The target, arginase-1: MCPLSFRVTAGDKQLDTVPVQQKESGDSMSSKPKSIGIIGAPFSKGQPRGGVEKGPAALRSAGLVEKLKETEYDVKDYGDLAFADVPNDCSFQIVKNPRSVGKADEQLAGVVAEVQKSGRVSVVLGGDHSYIIKTLGIKYFSMTEVDKLGIGKVMEETFSYLLGRKKRPIHLSFDVDGLDPAFTPATGTPVLGGLSYREGLYITEEIYKTGLLSGLDIMEVNPALGKTPEEVARTVNTAVALTLSCFGTAREGNHKPGVDYLNPPK

The starting binder, a nanobody: EVQLVESGGGLVQAGGSLRLFCAASGFTSIYDPMAWLRQAPGKRREWVALILSDELTLYADSVKDRFTISRDNAKNTVSLQMNSLKPEDTAIYFCARIDLPGRSLWGQGTQVTVSS

A model of the two together, with the target as the first chain:
Amino acid sequence: MCPLSFRVTAGDKQLDTVPVQQKESGDSMSSKPKSIGIIGAPFSKGQPRGGVEKGPAALRSAGLVEKLKETEYDVKDYGDLAFADVPNDCSFQIVKNPRSVGKADEQLAGVVAEVQKSGRVSVVLGGDHSYIIKTLGIKYFSMTEVDKLGIGKVMEETFSYLLGRKKRPIHLSFDVDGLDPAFTPATGTPVLGGLSYREGLYITEEIYKTGLLSGLDIMEVNPALGKTPEEVARTVNTAVALTLSCFGTAREGNHKPGVDYLNPPK
Amino acid sequence: EVQLVESGGGLVQAGGSLRLFCAASGFTSIYDPMAWLRQAPGKRREWVALILSDELTLYADSVKDRFTISRDNAKNTVSLQMNSLKPEDTAIYFCARIDLPGRSLWGQGTQVTVSS
């Protein structure tokens, strides 16, 4: 019973609680619809020298922010989170105490909330997944269900469960550990027989097609655990590709997102 | 054309220093993982250093603390400073833009020879 290598959640909120007089600027930016807020969370819970805290820097160095700006989205980079000093937990910025980790989680949740309230999709560039924001409505599938149903049906059932007929904000938390190490070898807990590269892109493309993505976490990129430069680059580039796919970037080749090549329109 | 051209190789005595340069053309290298690798006669090619950013560099254990990889974004170049050279460092040194297997871009290499 292994949990899935990704988690999709949806808020259980009804819009009837939205203040009536308050209008989102429907848009003074007419025709420019969507925006992204990037937050680096270079935190390593429980390991002072794990290297996963360098994940955000690796993703930035691969040009993730600049590549997102090449899309139609308005991108604001909020920088990397600096955690508050927690007395008696650590004097050297190396933290293994649960109170210090809980403080970092609170800081991240606050910044994510601010980004989302400003009308932006939050993109958290993670270190350790232990700081993931808890949400309700999590749906789980094992790799056995992926084998049996195929990723297409898995995603259909995920959306049916989380959304039903409602349009609610979706949060995707993507842990690159969940992909087969052939694609993301520079991670802390690789799992042979994990998701394929194509399955990862299918998930992110389907999330994009909903138009409901409100937050994304990309987690567990660890440059220090690559055995070769190629392993490091492969892991980082895969994480970048998944992120860009969440925002509509097409796969390499002649595949366009959302096009049904088996049943093309006339 | 997209290419990488190494320079700066040569003959040096043990304990000496050399600086290698890699000029990139036909693409902007600032977002690409760039590496130095080397191949001694009769040996497999081995990686030496990788740069993702000025603050994110990785080194093979055999060269750690002796070699420094750096990038000059204005000149679109990557360099390798090699200090405290040993005869075991004798090899052809290659600059590479690291990509998927079979898609990495390689320079022609520059010979470094360290004599006793």

The site is mostly helical, spanning target residues from Lys54 to Glu66 and from Pro223 to Asn237. Numbering is sequential along each chain rather than following an antibody scheme. All structures and effects on binding here are computed, not measured. Each candidate is built from and compared with the baseline, the best design so far.

Problem: Would mutating threonine 57 to alanine and arginine 103 to asparagine change how the nanobody binds?

Solution: No, predicted binding is essentially the same, so the baseline stays. Position 57 makes no steady contact either way. Asn103 gives up the salt bridge between Arg103 and target Glu252, which suggests that this pairing contributes little.

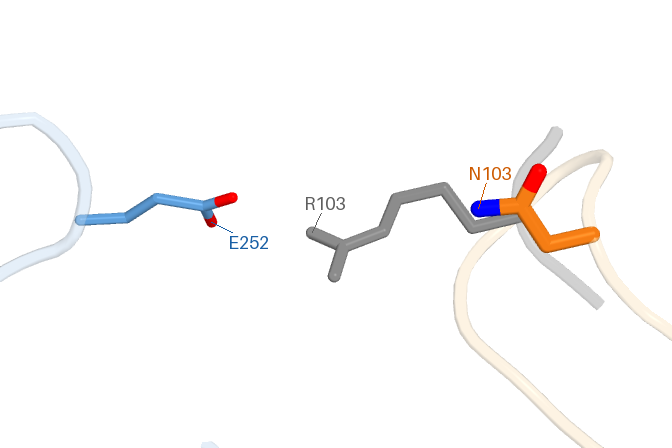
Arginine 103 to asparagine, with the old side chain gray, the new one orange and target Glu252 blue. Each close-up shows one of several predicted models, with close polar atoms joined by dashes; a bond that most other predictions lack is treated as absent in the text.

Problem: Is a candidate with leucine 56 to valine and isoleucine 98 to arginine worth synthesizing for tighter binding?

Solution: No, it is predicted to bind far worse. In the baseline, Leu56 rests on target Lys54, Ala57 and Ala58, and Ile98 on target Pro229, Glu230 and Ala233. The candidate cannot be placed reliably. Valine may fall short, or arginine may bring unwelcome bulk and charge, but neither is tested separately.

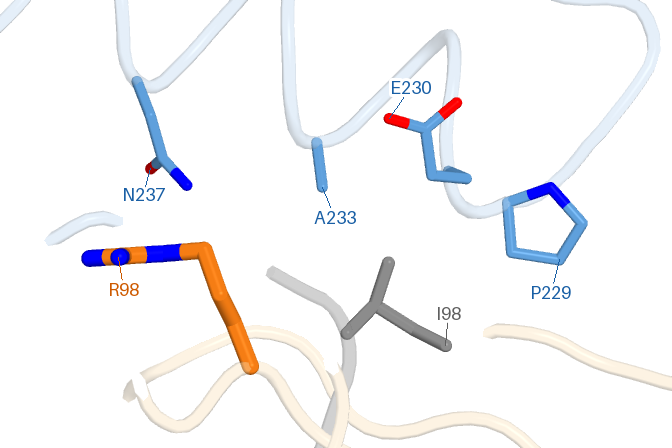
Isoleucine 98 to arginine, overlaid on the baseline pose beside target Pro229, Glu230, Ala233 and Asn237.

Problem: Does serine 53 to proline improve, impair or maintain binding?

Solution: It greatly impairs predicted binding. Ser53 in CDR2 hydrogen-bonds to target Ser61. Proline has neither a hydroxyl nor a backbone NH and restricts the loop's shape, any of which might explain why no convincing complex emerges.

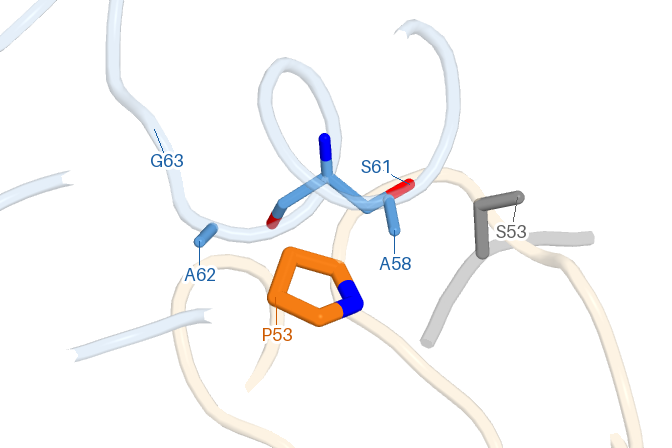
Serine 53 to proline, overlaid on the baseline pose beside target Ala58, Ser61, Ala62 and Gly63.

Problem: Does leucine 52 to asparagine, with arginine 103 to tyrosine, represent an improvement?

Solution: No, the prediction is a large regression, with no dependable binding geometry. Baseline Leu52 touches target Ala58 and hydrogen-bonds through its backbone to target Ser61. Polar asparagine plausibly suits that alanine poorly, although Tyr103, which is bulky and cannot form a salt bridge, may share the blame.

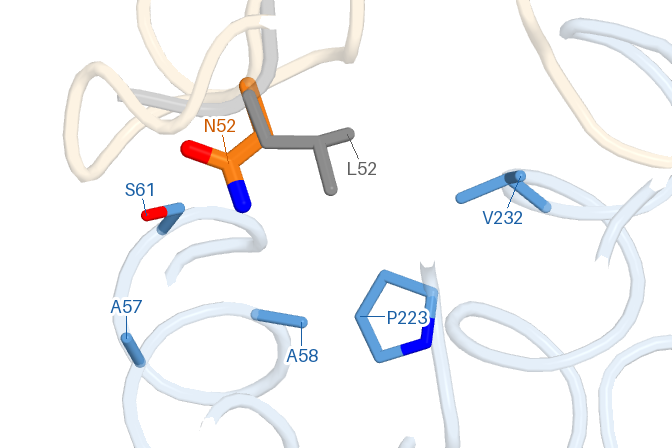
Leucine 52 to asparagine, overlaid on the baseline pose among target Ala57, Ala58, Ser61, Pro223 and Val232.

Problem: Does aspartate 99 to threonine leave the target held more firmly?

Solution: No, it is modelled as held less firmly. Asp99 in CDR3 only grazes target Glu230 and Asn237, and Thr99 makes no lasting contact. The cost may be indirect, since the binder also loses Leu52's backbone hydrogen bond and Arg103's salt bridge.

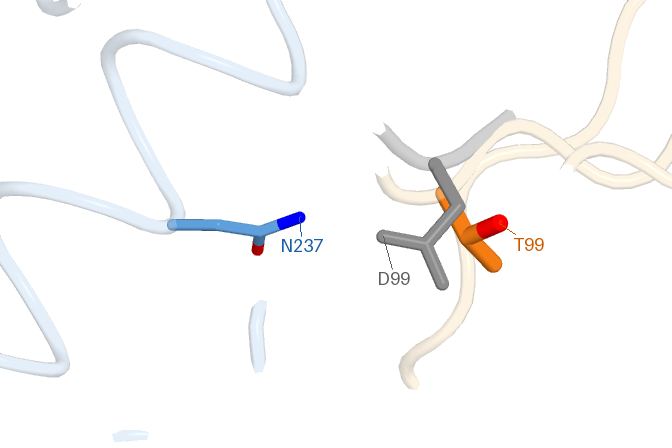
Aspartate 99 to threonine, near target Asn237.

Problem: Would proline 33 to phenylalanine, threonine 57 to alanine and aspartate 99 to threonine together alter binding?

Solution: Yes, predicted binding is stronger, and all three mutations enter the baseline. Where Pro33 in CDR1 touches only target Ala233, Phe33 covers target Val232, Ala233 and Val236. Positions 57 and 99 make no steady contact, while nearby packing shifts, with binder Leu52 settling against target Ser61 and Ala62. An aromatic ring filling a hydrophobic patch is the likeliest explanation, though this candidate does not isolate it.

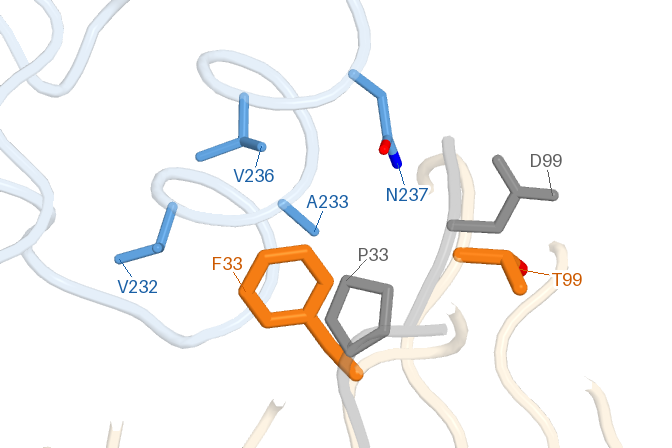
Proline 33 to phenylalanine and aspartate 99 to threonine, with target Val232, Ala233, Val236 and Asn237.

Problem: If tighter binding is the goal, is it worth combining leucine 50 to phenylalanine, leucine 52 to tryptophan and leucine 56 to phenylalanine?

Solution: No, expect far weaker binding. The rings all find partners: Phe50 keeps target Pro229 and Val232, Trp52 reaches target Ala58, Ser61, Pro223 and Val232, and Phe56 meets target Lys54 and Pro223. However, binder Leu58 loses its hold on target Pro223 and Val232, suggesting that the added bulk crowds an already fitted surface.

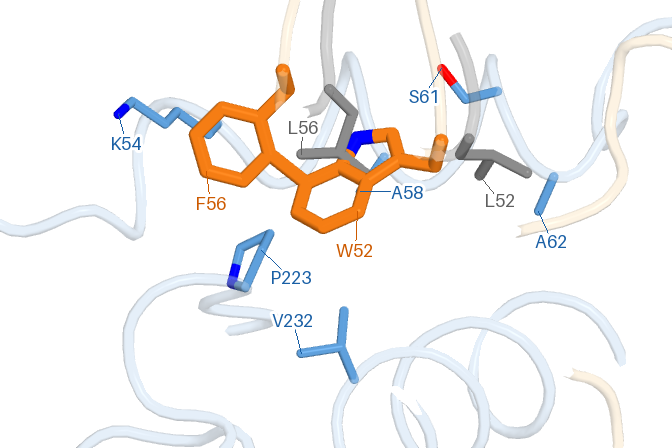
Leucine 52 to tryptophan and leucine 56 to phenylalanine, with target Lys54, Ala58, Ser61, Ala62, Pro223 and Val232.

Problem: Is phenylalanine 33 to threonine likely to improve, impair or maintain binding?

Solution: It severely impairs computed binding, leaving the nanobody's placement uncertain. Small, polar threonine presumably cannot replace the ring across target Val232, Ala233 and Val236. This single mutation shows how much the baseline depends on Phe33.

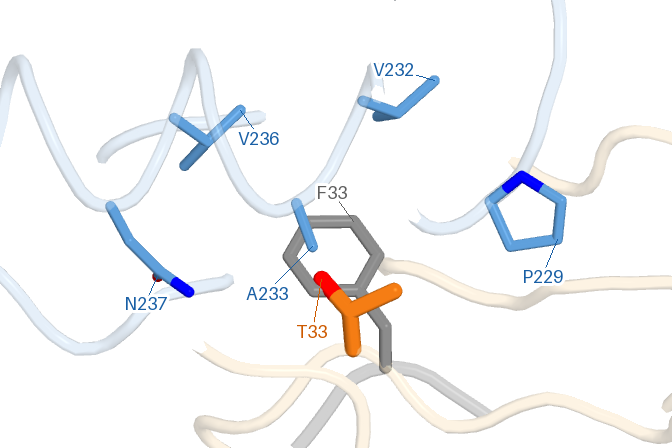
Phenylalanine 33 to threonine, with target Pro229, Val232, Ala233, Val236 and Asn237.

Problem: Is threonine 28 to leucine, with arginine 103 to asparagine, an improvement?

Solution: Yes, a predicted improvement, and both mutations are carried forward. Neither position touches the target steadily before or after, as Arg103's salt bridge is already absent. Elsewhere, binder Leu100 gains contact with target Glu230 and Ala233, while binder Phe33 loses target Val232. CDR3 may sit more favorably, but the contacts do not reveal which mutation matters.

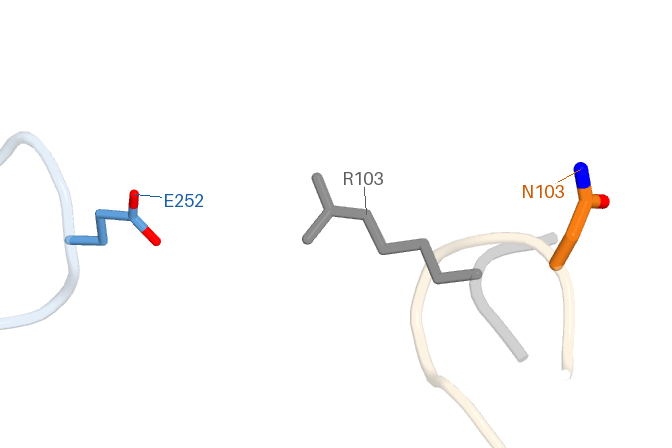
Arginine 103 to asparagine, shown with target Glu252.

Problem: Would leucine 56 to tyrosine and alanine 57 to tyrosine give a firmer grip on the target?

Solution: No, the modelled grip is much weaker. Tyr56 touches target Ala58 and Pro223 just as leucine does, and Tyr57 finds no stable partner. Binder Leu58 loses target Val232, and binder Leu100 loses target Glu230. Despite some new CDR1 contacts, the larger rings may disturb their neighbors' fit.

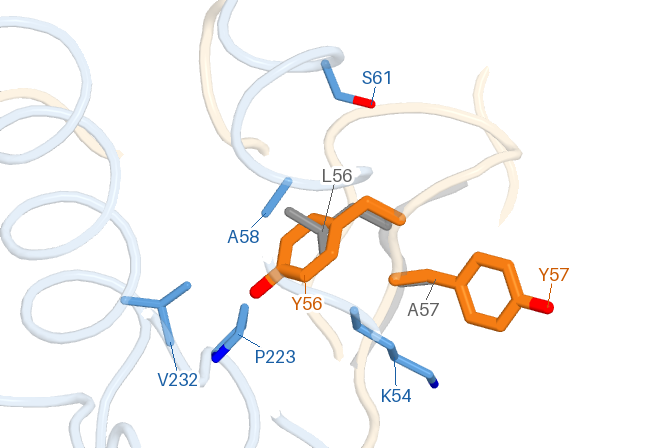
Leucine 56 to tyrosine and alanine 57 to tyrosine, with target Lys54, Ala58, Ser61, Pro223 and Val232.

Problem: Would aspartate 54 to glutamate make the nanobody bind any differently?

Solution: Yes, it is predicted to bind more strongly, and Glu54 joins the baseline. Neither acidic side chain has a steady target contact. Binder Tyr31 picks up target Glu66, binder Phe33 takes over target Ser61 and Ala62 from binder Leu52, and binder Leu56 leaves target Pro223. The benefit appears indirect, and how one extra methylene produces it is unclear.

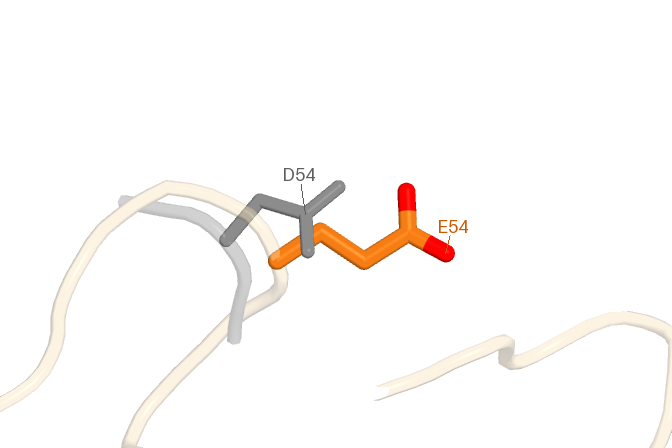
Aspartate 54 to glutamate, with no target residue near enough to draw.

Problem: Is tyrosine 31 to glutamate worth making in pursuit of tighter binding?

Solution: No, it is expected to bind worse. Tyr31 lies against target Ala62, Gly63 and Glu66. Glu31 keeps the first two contacts but puts a negative charge beside target Glu66, so repulsion probably replaces useful packing.

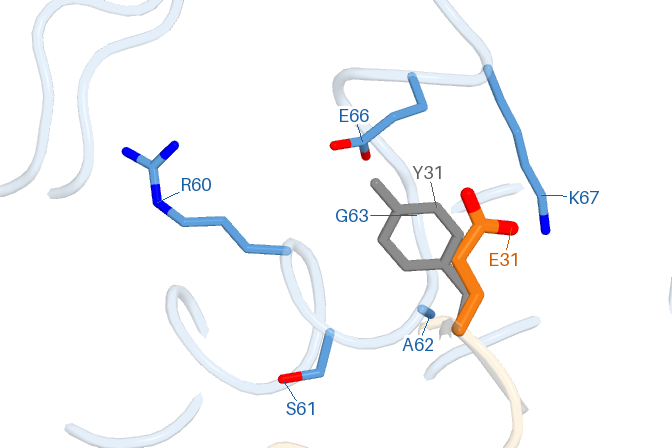
Tyrosine 31 to glutamate, with target Arg60, Ser61, Ala62, Gly63, Glu66 and Lys67.

Problem: Would you expect serine 104 to glycine to improve, impair or maintain binding?

Solution: It maintains predicted binding, and the baseline keeps serine. Ser104 merely brushes target Glu230, so little is lost with its side chain. Binder Leu100 replaces binder Ile98 against that glutamate, apparently an even trade.

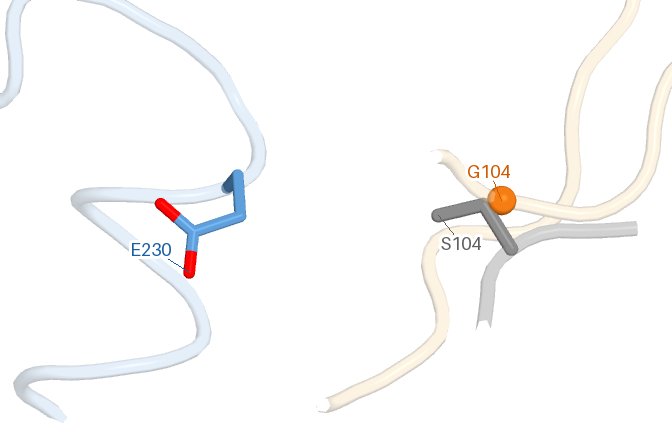
Serine 104 to glycine, near target Glu230.

Problem: Do leucine 50 to arginine and leucine 100 to lysine amount to an improvement?

Solution: No, they bring a large computed regression, and no reliable complex forms. Baseline Leu50 sits on target Pro229 and Val232, and Leu100 against target Arg234 and Asn237. Arg50 would put charge on a nonpolar patch, and Lys100 would approach another positive side chain. Either could be responsible.

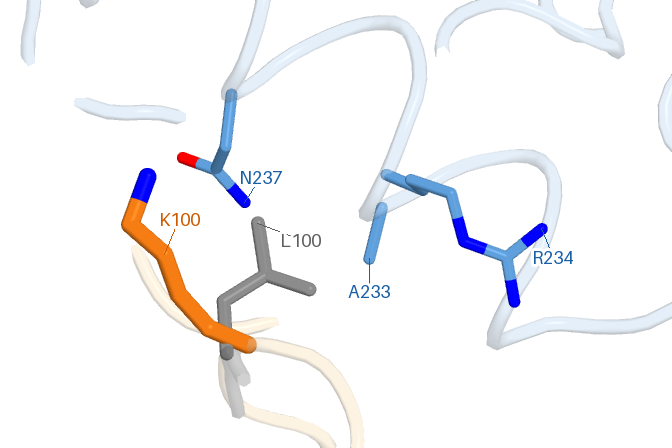
Leucine 100 to lysine, overlaid on the baseline pose beside target Ala233, Arg234 and Asn237.

Problem: Does leucine 56 to alanine leave the target more firmly bound?

Solution: No, much less firmly in the prediction. Leu56 spans target Lys54, Ala57 and Ala58, whereas alanine keeps none of these contacts. Binder Ser53 also loses its hydrogen bond to target Ser61, and binder Leu58 its contact with target Val232. Leucine's reach seems to help seat the whole of CDR2.

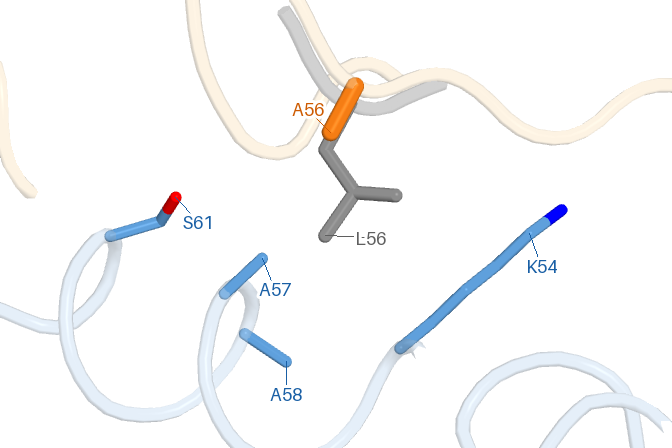
Leucine 56 to alanine, with target Lys54, Ala57, Ala58 and Ser61.

The best design carries threonine 28 to leucine, proline 33 to phenylalanine, aspartate 54 to glutamate, threonine 57 to alanine, aspartate 99 to threonine and arginine 103 to asparagine. Its interface is confidently modelled, and its predicted binding is far better than that of the start.

Its sequence: EVQLVESGGGLVQAGGSLRLFCAASGFLSIYDFMAWLRQAPGKRREWVALILSEELALYADSVKDRFTISRDNAKNTVSLQMNSLKPEDTAIYFCARITLPGNSLWGQGTQVTVSS

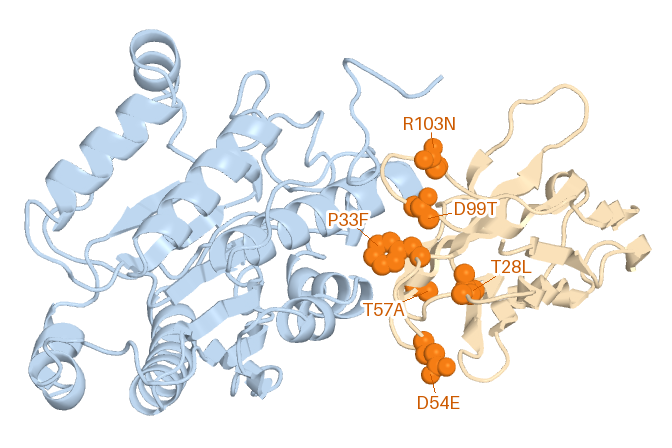
The whole final complex, with the target pale blue, the binder pale orange and side chains that differ from the start as orange spheres.

The predictions favor a largely hydrophobic, closely fitted binder face. In CDR1 they favor aromatics: Phe33 bridges target Ser61 and Ala62 on one side and Ala233 and Val236 on the other, and Tyr31 lies beside target Glu66. In CDR2 they favor Ser53 for its hydrogen bond to target Ser61 and leucine at 56, with leucines at 50, 52 and 58 completing the packing, though those are not tested singly. Binder Ala35, Trp47 and Ile98 surround target Pro229, Trp47 also hydrogen-bonds to the backbone of target Lys227, and binder Leu100 covers target Arg234 and Asn237. Away from direct contact, binder Glu54 and the pairing of Leu28 with Asn103 are also favored.

The predictions argue against threonine at binder position 33, alanine at 56, proline at 53 and negative charge at 31. From combined mutations, they also discourage charged or polar replacements for the aliphatic contact residues, and loading CDR2 with several aromatic rings at once.